# Side-chain replacements in a nanobody against an archaeal HTH protein

The binder covers a largely helical surface of an HTH cro/C1-type domain-containing protein from Methanosarcinales, where an exposed phenylalanine lies among acidic, basic and small polar residues. Every structure and binding outcome described here is computed, not measured.

Target sequence: MKPTCEIMVQKVLPAIRAELARSMMTDHGCTQQQVADILGLSRAAVSQYVSAKRGAEVGFSEDTIEEIKRFATQLVNNSSDKVLTEGMCNVCKFVQRSGWLYKNVPGAEYCILCKSDEED

Starting nanobody sequence: QVQLVESGGGLVQAGGSLRLSCTASGRTSSILVMAWFRQAPGKEREFLATVILRSDSTYYMDSVKGRFTISRDKGKNTVYLQMDSLKPEDTAVYYCTALLRGPPLYDYWGQGTQVTVSS

A model of the two together, with the target as the first chain:
């Protein structure tokens, strides 16, 4: 696995999940159990994300948080595995293309997590 | 759909400058980010610089910081890459990219413009 992909999987994806969970609870009134069901996580994992015990290594710019909040809204309105998978991919692309990742995560390089980048 | 047209490439001597332009047309109101990549022969695409259209926030990779400047003309849906102090290792095809909002996000690439820096 490329170093950037390891960073994305180990640090950035958990941070995205943490922001999603917080947005779903704060902005949409979801319970931790509802967040767990929608994100395909255990309630214990959701509790760790919302309490900042997990996914707290990376802080995001306002632009990135805005995109995560839009994704959270999409998930609450249409909670499917496809929406979740595509949305995670889209946020990852935004994190990389906005430049934030390279400024704030040492050693990060452009990482392709989604095979269909050219087909969209 | 969005179309991206790059221009401004060419041959330049080391130490010289070029200004690349990228004009977006079509569904441009959905564009979130425009960025520049390059690809030298036999190498992978290299991310160079980006601008977030809503905030005008910019970012540069260390390899080009201080030599390259990204800017935009808000009225023309155009971004520029001013390249100064060019080196032979900057020789590559330069690509403009746009990341559009929408379900799903759309990632568009121009056809590229050749930049050749001679000794």
């Amino acid at each position: 696995m490329k170093p950037t992909c390891e960073i994305m999987v180990q640090k950035v994806l958990p941070a995205i999940r943490a922001e999603l969970a917080r947005s779903m609870m704060t902005d949409h009134g979801c319970t931790q159990q509802q967040v767990a069901d929608i994100l395909g996580l255990s309630r214990a994992a959701v509790s760790q994300y919302v309490s900042a015990k997990r996914g707290a290594e990376v802080g995001f710019s306002e632009d990135t948080i805005e995109e995560i909040k839009r994704f959270a809204t999409q998930l609450v309105n249409n909670s499917s595995d496809k929406v979740l998978t595509e949305g995670m991919c889209n946020v990852c692309k935004f994190v990389q293309r906005s430049g934030w990742l390279y400024k704030n995560v040492p050693g990060a390089e452009y990482c392709i997590l989604c095979k269909s980048d050219e087909e969209d | 759909q969005v179309q991206l047209v790059e221009s401004g490439g060419g041959l330049v001597q080391a130490g010289g400058s070029l200004r690349l332009s990228c004009t977006a047309s079509g569904r441009t109101s959905s564009i979130l980010v425009m960025a520049w990549f390059r690809q030298a022969p036999g190498k992978e695409r290299e991310f160079l610089a980006t601008v977030i259209l809503r905030s005008d926030s910019t970012y540069y990779m260390d390899s080009v910081k201080g030599r390259f400047t990204i800017s935009r003309d808000k009225g023309k849906n155009t971004v520029y890459l001013q390249m100064d102090s060019l080196k032979p290792e900057d020789t590559a095809v330069y690509y403009c990219t746009a990341l559009l909002r929408g379900p799903p996000l759309y990632d568009y690439w121009g056809q590229g413009t050749q930049v050749t820096v001679s000794s």

Numbering is sequential along each chain and follows no antibody scheme. Initially, CDR1 rests on target F94, CDR2 meets target D63, E66 and S98, and CDR3 reaches target E67, N90 and R97. Each step alters the template, the best design so far. Replaced positions always belong to the binder.

## 1. Positions 32 and 57

Replacing L to F at position 32 (CDR1) and S to T at position 57 (CDR2) leaves predicted affinity about level. The new ring keeps leucine's packing on target F94 and also reaches E67, while threonine loses serine's marginal contact with target D63. Neither replacement is kept.

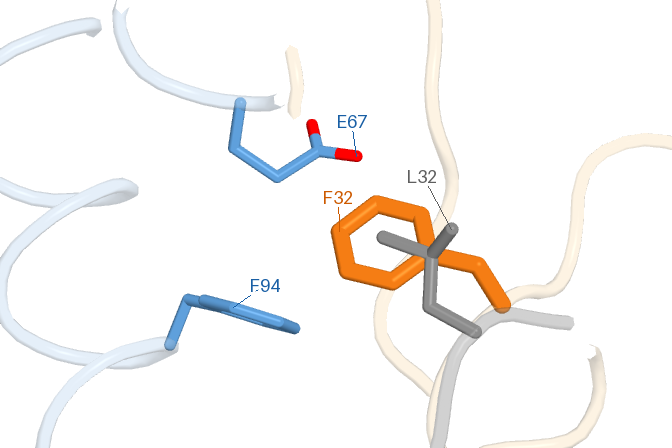
L to F at position 32 beside target E67 and F94, with the old side chain gray, the new one orange and target residues blue. Throughout, dashed lines are the polar contacts of just the one model drawn; only those that persist from model to model count as bonds in the text.

## 2. Positions 106 and 107

With Y to K at position 106 and D to Q at position 107, both in CDR3, predicted affinity rises. Lysine forms a salt bridge with target E119, where tyrosine had no stable partner. Glutamine exchanges aspartate's salt bridge to target R97 for hydrogen bonding and packing, and binder L105 gains contact with target K93 and F94. The credit cannot be divided, and both replacements enter the template.

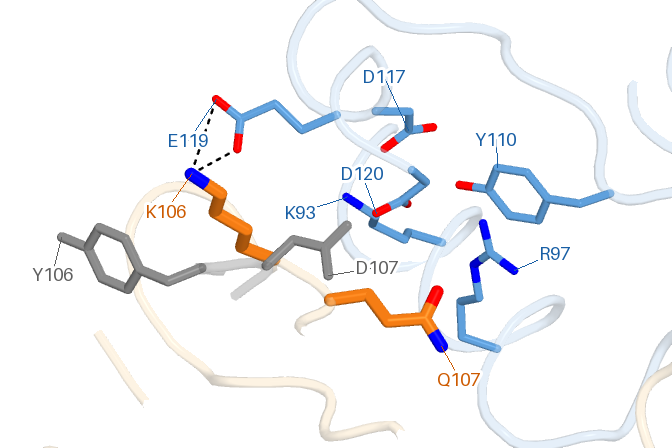
Y to K at position 106 and D to Q at position 107, with target K93, R97 and E119.

## 3. Position 57

S to Y at position 57 is predicted to weaken binding greatly. Serine only grazes target D63, and tyrosine, despite its size, merely brushes D63, S98 and K103. The site may lack room for a ring, although the contacts do not explain so large a loss. Serine stays.

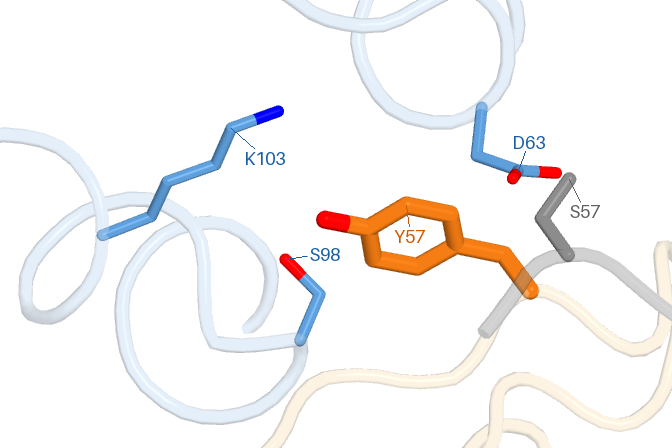
S to Y at position 57, with target D63, S98 and K103.

## 4. Position 101

R to H at position 101 in CDR3 comes out far behind in the prediction. Arginine forms a salt bridge with target E67 and packs on target R70 despite their like charges. Histidine makes no lasting contact, probably because it is shorter and mostly uncharged. The template is unchanged.

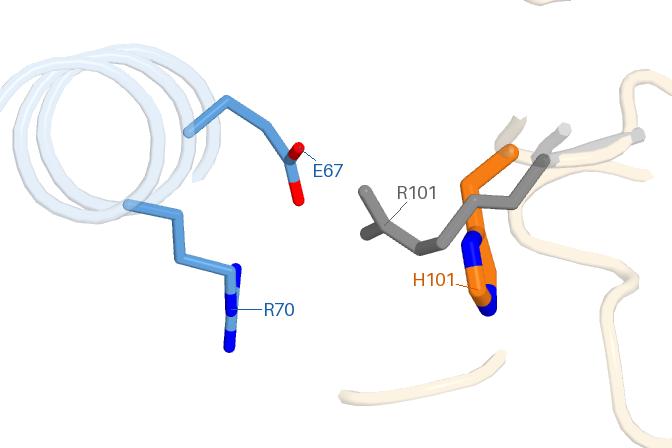
R to H at position 101, with target E67 and R70.

## 5. Position 105

Predicted affinity rises with L to M at position 105 in CDR3. Both residues make backbone hydrogen bonds with target N90 and K93 and pack on N90 and F94. The unbranched, flexible methionine may fit this surface better, though its contacts show no difference. Elsewhere, binder W109 gains a hydrogen bond to target D120. Methionine is carried forward.

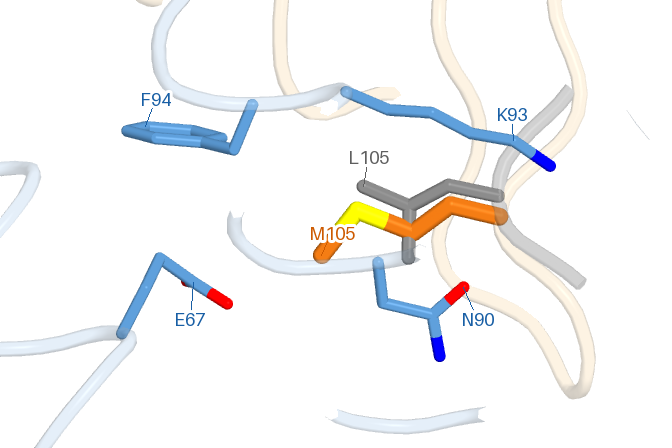
L to M at position 105, with target N90, K93 and F94.

## 6. Position 33

V to I at position 33 in CDR1 makes little difference to predicted affinity. Isoleucine preserves valine's packing on target F94 and S98 and adds R97. The site appears to accept a slightly larger hydrophobic group without rewarding it, and valine remains.

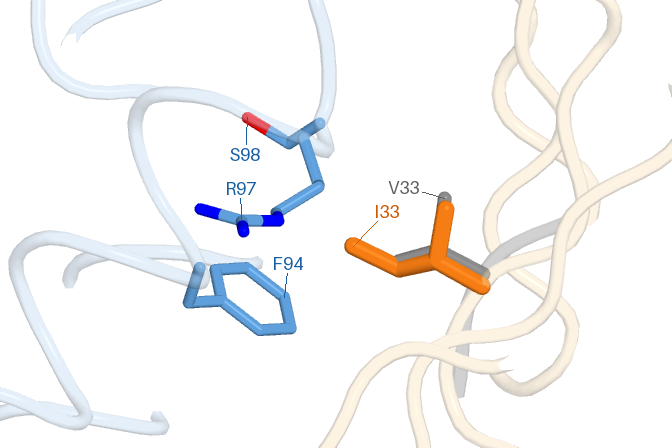
V to I at position 33, with target F94, R97 and S98.

## 7. Positions 32 and 59

Together, L to D at position 32 and Y to F at position 59 (CDR2) make predicted affinity fall sharply. In the template, leucine packs on target F94 and tyrosine on target G99 and K103. The variant cannot be placed reliably on the target, so its contacts are unknown. A carboxylate would be a poor partner for the F94 ring, but this step cannot separate the replacements. Both are discarded.

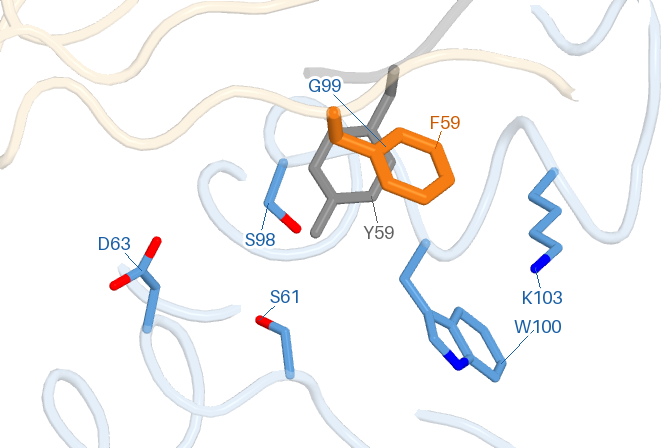
Y to F at position 59, with target S98, G99 and K103.

## 8. Position 33

V to E at position 33 is predicted to weaken binding severely. Valine sits against target F94 and S98, whereas the glutamate variant yields no trustworthy binding arrangement. Burying a charge where valine and isoleucine both fit is probably costly. Valine is retained.

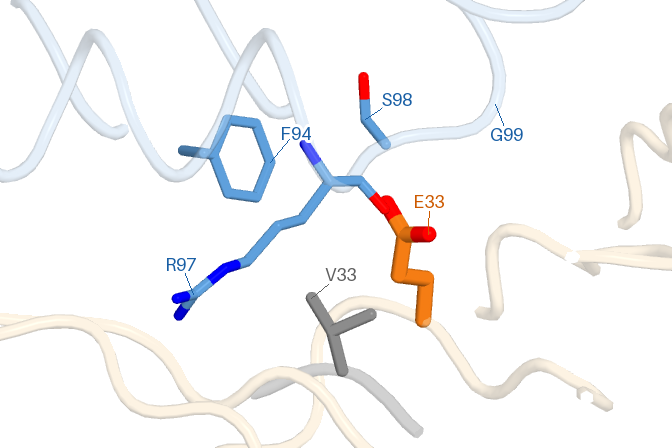
V to E at position 33, with target F94, R97 and S98.

## 9. Position 54

Predicted affinity holds roughly steady after R to S at position 54 in CDR2. The template's arginine forms a salt bridge with target D63 and packs on E66, while serine scarcely reaches D63. This ion pair seems to add little, perhaps because water competes for it. The template keeps arginine.

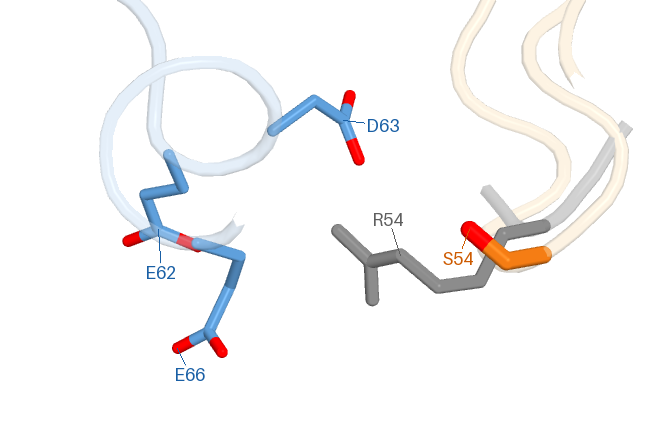
R to S at position 54, with target D63 and E66.

## 10. Position 104

P to D at position 104 in CDR3 comes out behind in the prediction. Proline lightly touches target N90 and K93. Aspartate gains a backbone hydrogen bond with K93, but neighbouring binder M105 loses its own to N90 and K93. Proline's rigidity may hold the loop in register, and it stays.

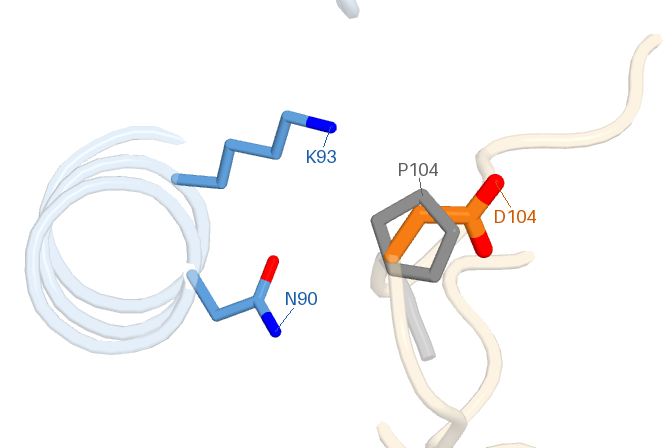
P to D at position 104, with target N90 and K93.

## 11. Positions 50 and 59

Combining T to Y at position 50 with Y to W at position 59, both in CDR2, lowers predicted affinity steeply. Threonine packs on target S98; tyrosine does too, adding a hydrogen bond to its backbone and packing on G99. At position 59, contact moves from target G99 to Y102, with K103 retained. The contacts do not account for the loss, though the combined bulk may be excessive. Neither is adopted.

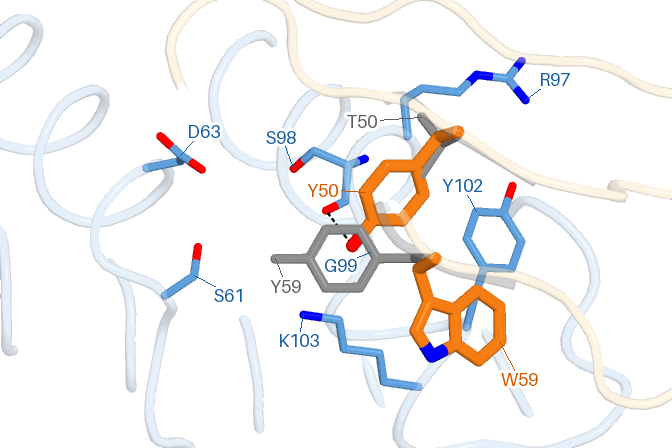
T to Y at position 50 and Y to W at position 59, with target S98, G99, Y102 and K103.

## 12. Position 59

On its own, Y to F at position 59 is predicted to strengthen binding. Without its hydroxyl, the ring packs on target Y102 and K103 instead of G99 and K103, plausibly a better setting for a nonpolar aromatic group. This also points to D32 as the likely liability in step 7. Phenylalanine joins the template.

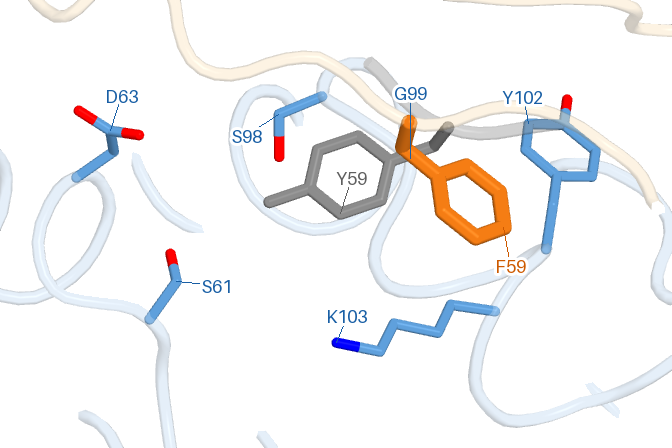
Y to F at position 59, with target G99, Y102 and K103.

## 13. Positions 55 and 105

S to K at position 55 (CDR2) with M to L at position 105 comes out far behind in the prediction. The binder shifts on the target. Lysine turns serine's hydrogen bond to target D63 into a salt bridge, but binder I52 and S57 lose contact with D63. Leucine keeps target N90 and trades K93 and F94 for E67 and V91. Reversing step 5 may explain part of the loss, so lysine's share is uncertain. Both are dropped.

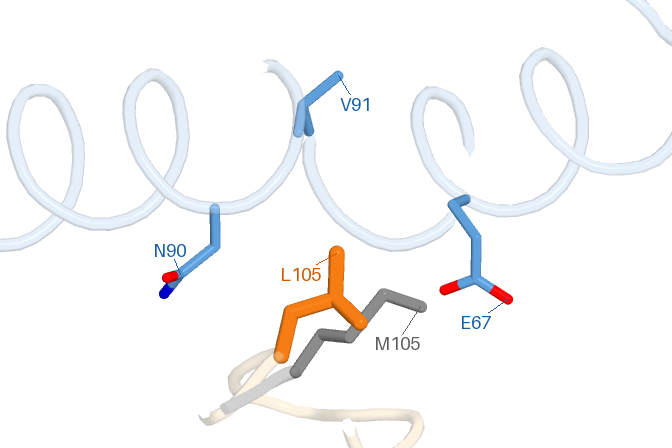
M to L at position 105, with the old binder laid onto the new pose beside target E67, N90 and V91.

## 14. Position 101

Predicted affinity falls a long way with R to T at position 101. Arginine's contacts with target E67 and R70 vanish, presumably beyond threonine's reach. Binder R54 takes up these partners but does not appear to compensate. Arginine is kept.

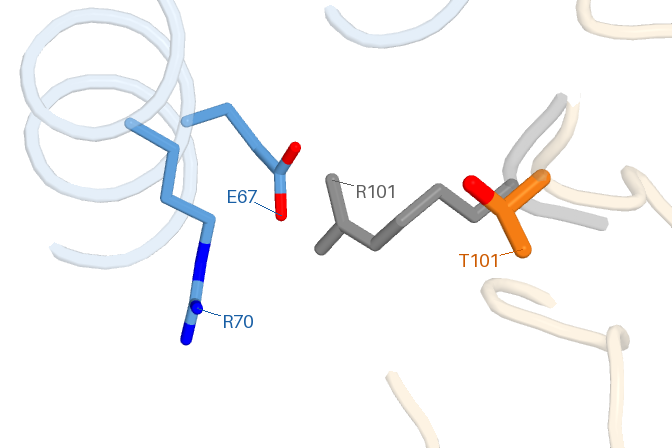
R to T at position 101, with target E67 and R70.

## 15. Position 57

S to T at position 57, now alone, is predicted to weaken binding. In this template serine hydrogen-bonds to target D63, which threonine only skims; the added methyl may misalign the hydroxyl. Step 1 showed no net cost, but serine then lacked this bond and position 32 also changed. Serine remains.

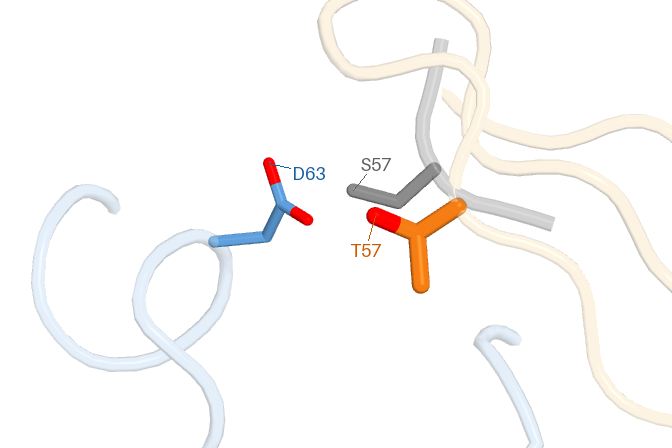
S to T at position 57, with target D63.

## 16. Position 101

With R to K at position 101, predicted affinity falls. Lysine preserves the charge yet holds neither target E67 nor R70. The loss is smaller than with histidine or threonine, suggesting that charge helps but that arginine's reach and flat guanidinium group also matter. The template stands.

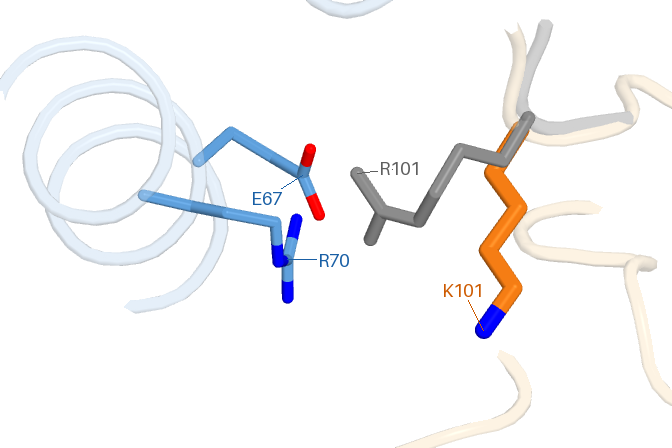
R to K at position 101, with target E67 and R70.

## 17. Position 106

K to M at position 106 comes out behind in the prediction. Lysine here has only slight contact with target D120, and methionine has no settled partner. Binder P104 also loses packing on target S116, and M105 on F94. A positive charge near the target's acidic tail may help even without a fixed salt bridge. Lysine stays.

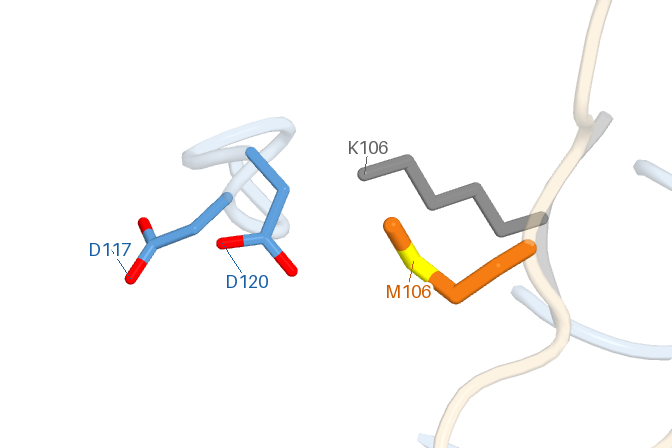
K to M at position 106, with target D117 and D120.

## 18. Positions 33 and 101

V to Q at position 33 with R to Y at position 101 is predicted to weaken binding markedly. The binder moves, and its L32 leaves target F94. Glutamine hydrogen-bonds to the F94 backbone and packs on F94 and R97, where valine met F94 and S98. Tyrosine keeps packing on target R70 but loses the E67 salt bridge. That loss matches the other position 101 variants, although neither replacement is isolated. Neither is kept.

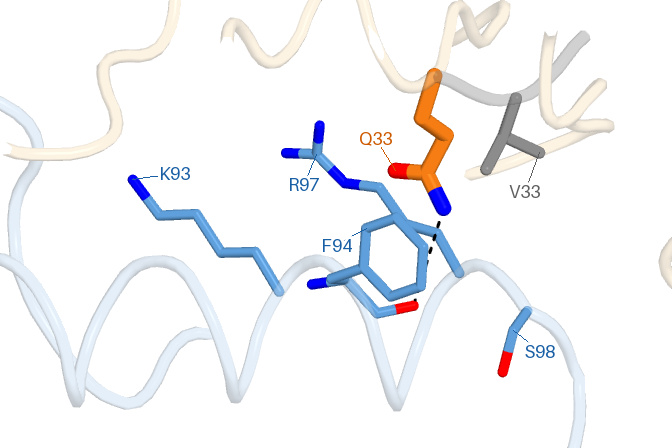
V to Q at position 33, with target F94, R97 and S98.

## What the predictions favor

The best design is the template from step 12, carrying F59, M105, K106 and Q107. Its interface is modelled with confidence, and its predicted affinity is far above that of the start.

Final sequence: QVQLVESGGGLVQAGGSLRLSCTASGRTSSILVMAWFRQAPGKEREFLATVILRSDSTFYMDSVKGRFTISRDKGKNTVYLQMDSLKPEDTAVYYCTALLRGPPMKQYWGQGTQVTVSS

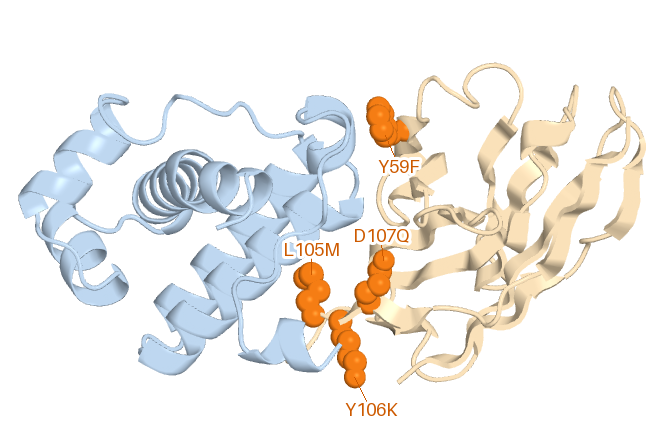
The whole final complex, with the target pale blue, the binder pale orange and side chains that differ from the start as orange spheres.

The predictions favor hydrophobic cover for target F94, supplied by binder L32, V33, L99 and M105, and phenylalanine at position 59 against target Y102 and K103. Binder position 101 needs arginine facing target E67 and R70, since every alternative tried comes out behind. Small serines at binder positions 55 and 57 suit target D63, whereas position 54 tolerates losing its charge. In CDR3, proline at 104 appears to support the backbone bonds of M105, and lysine at 106 suits the target's acidic tail. Glutamine at 107 lies on target R97, but its benefit is seen only together with K106.

The changes to avoid are acidic residues at binder positions 32 and 33, larger side chains at 57, loss of the proline at 104, and enlarging 50 and 59 together. An added hydrogen bond or salt bridge is no assurance of higher predicted affinity when neighbouring contacts are lost.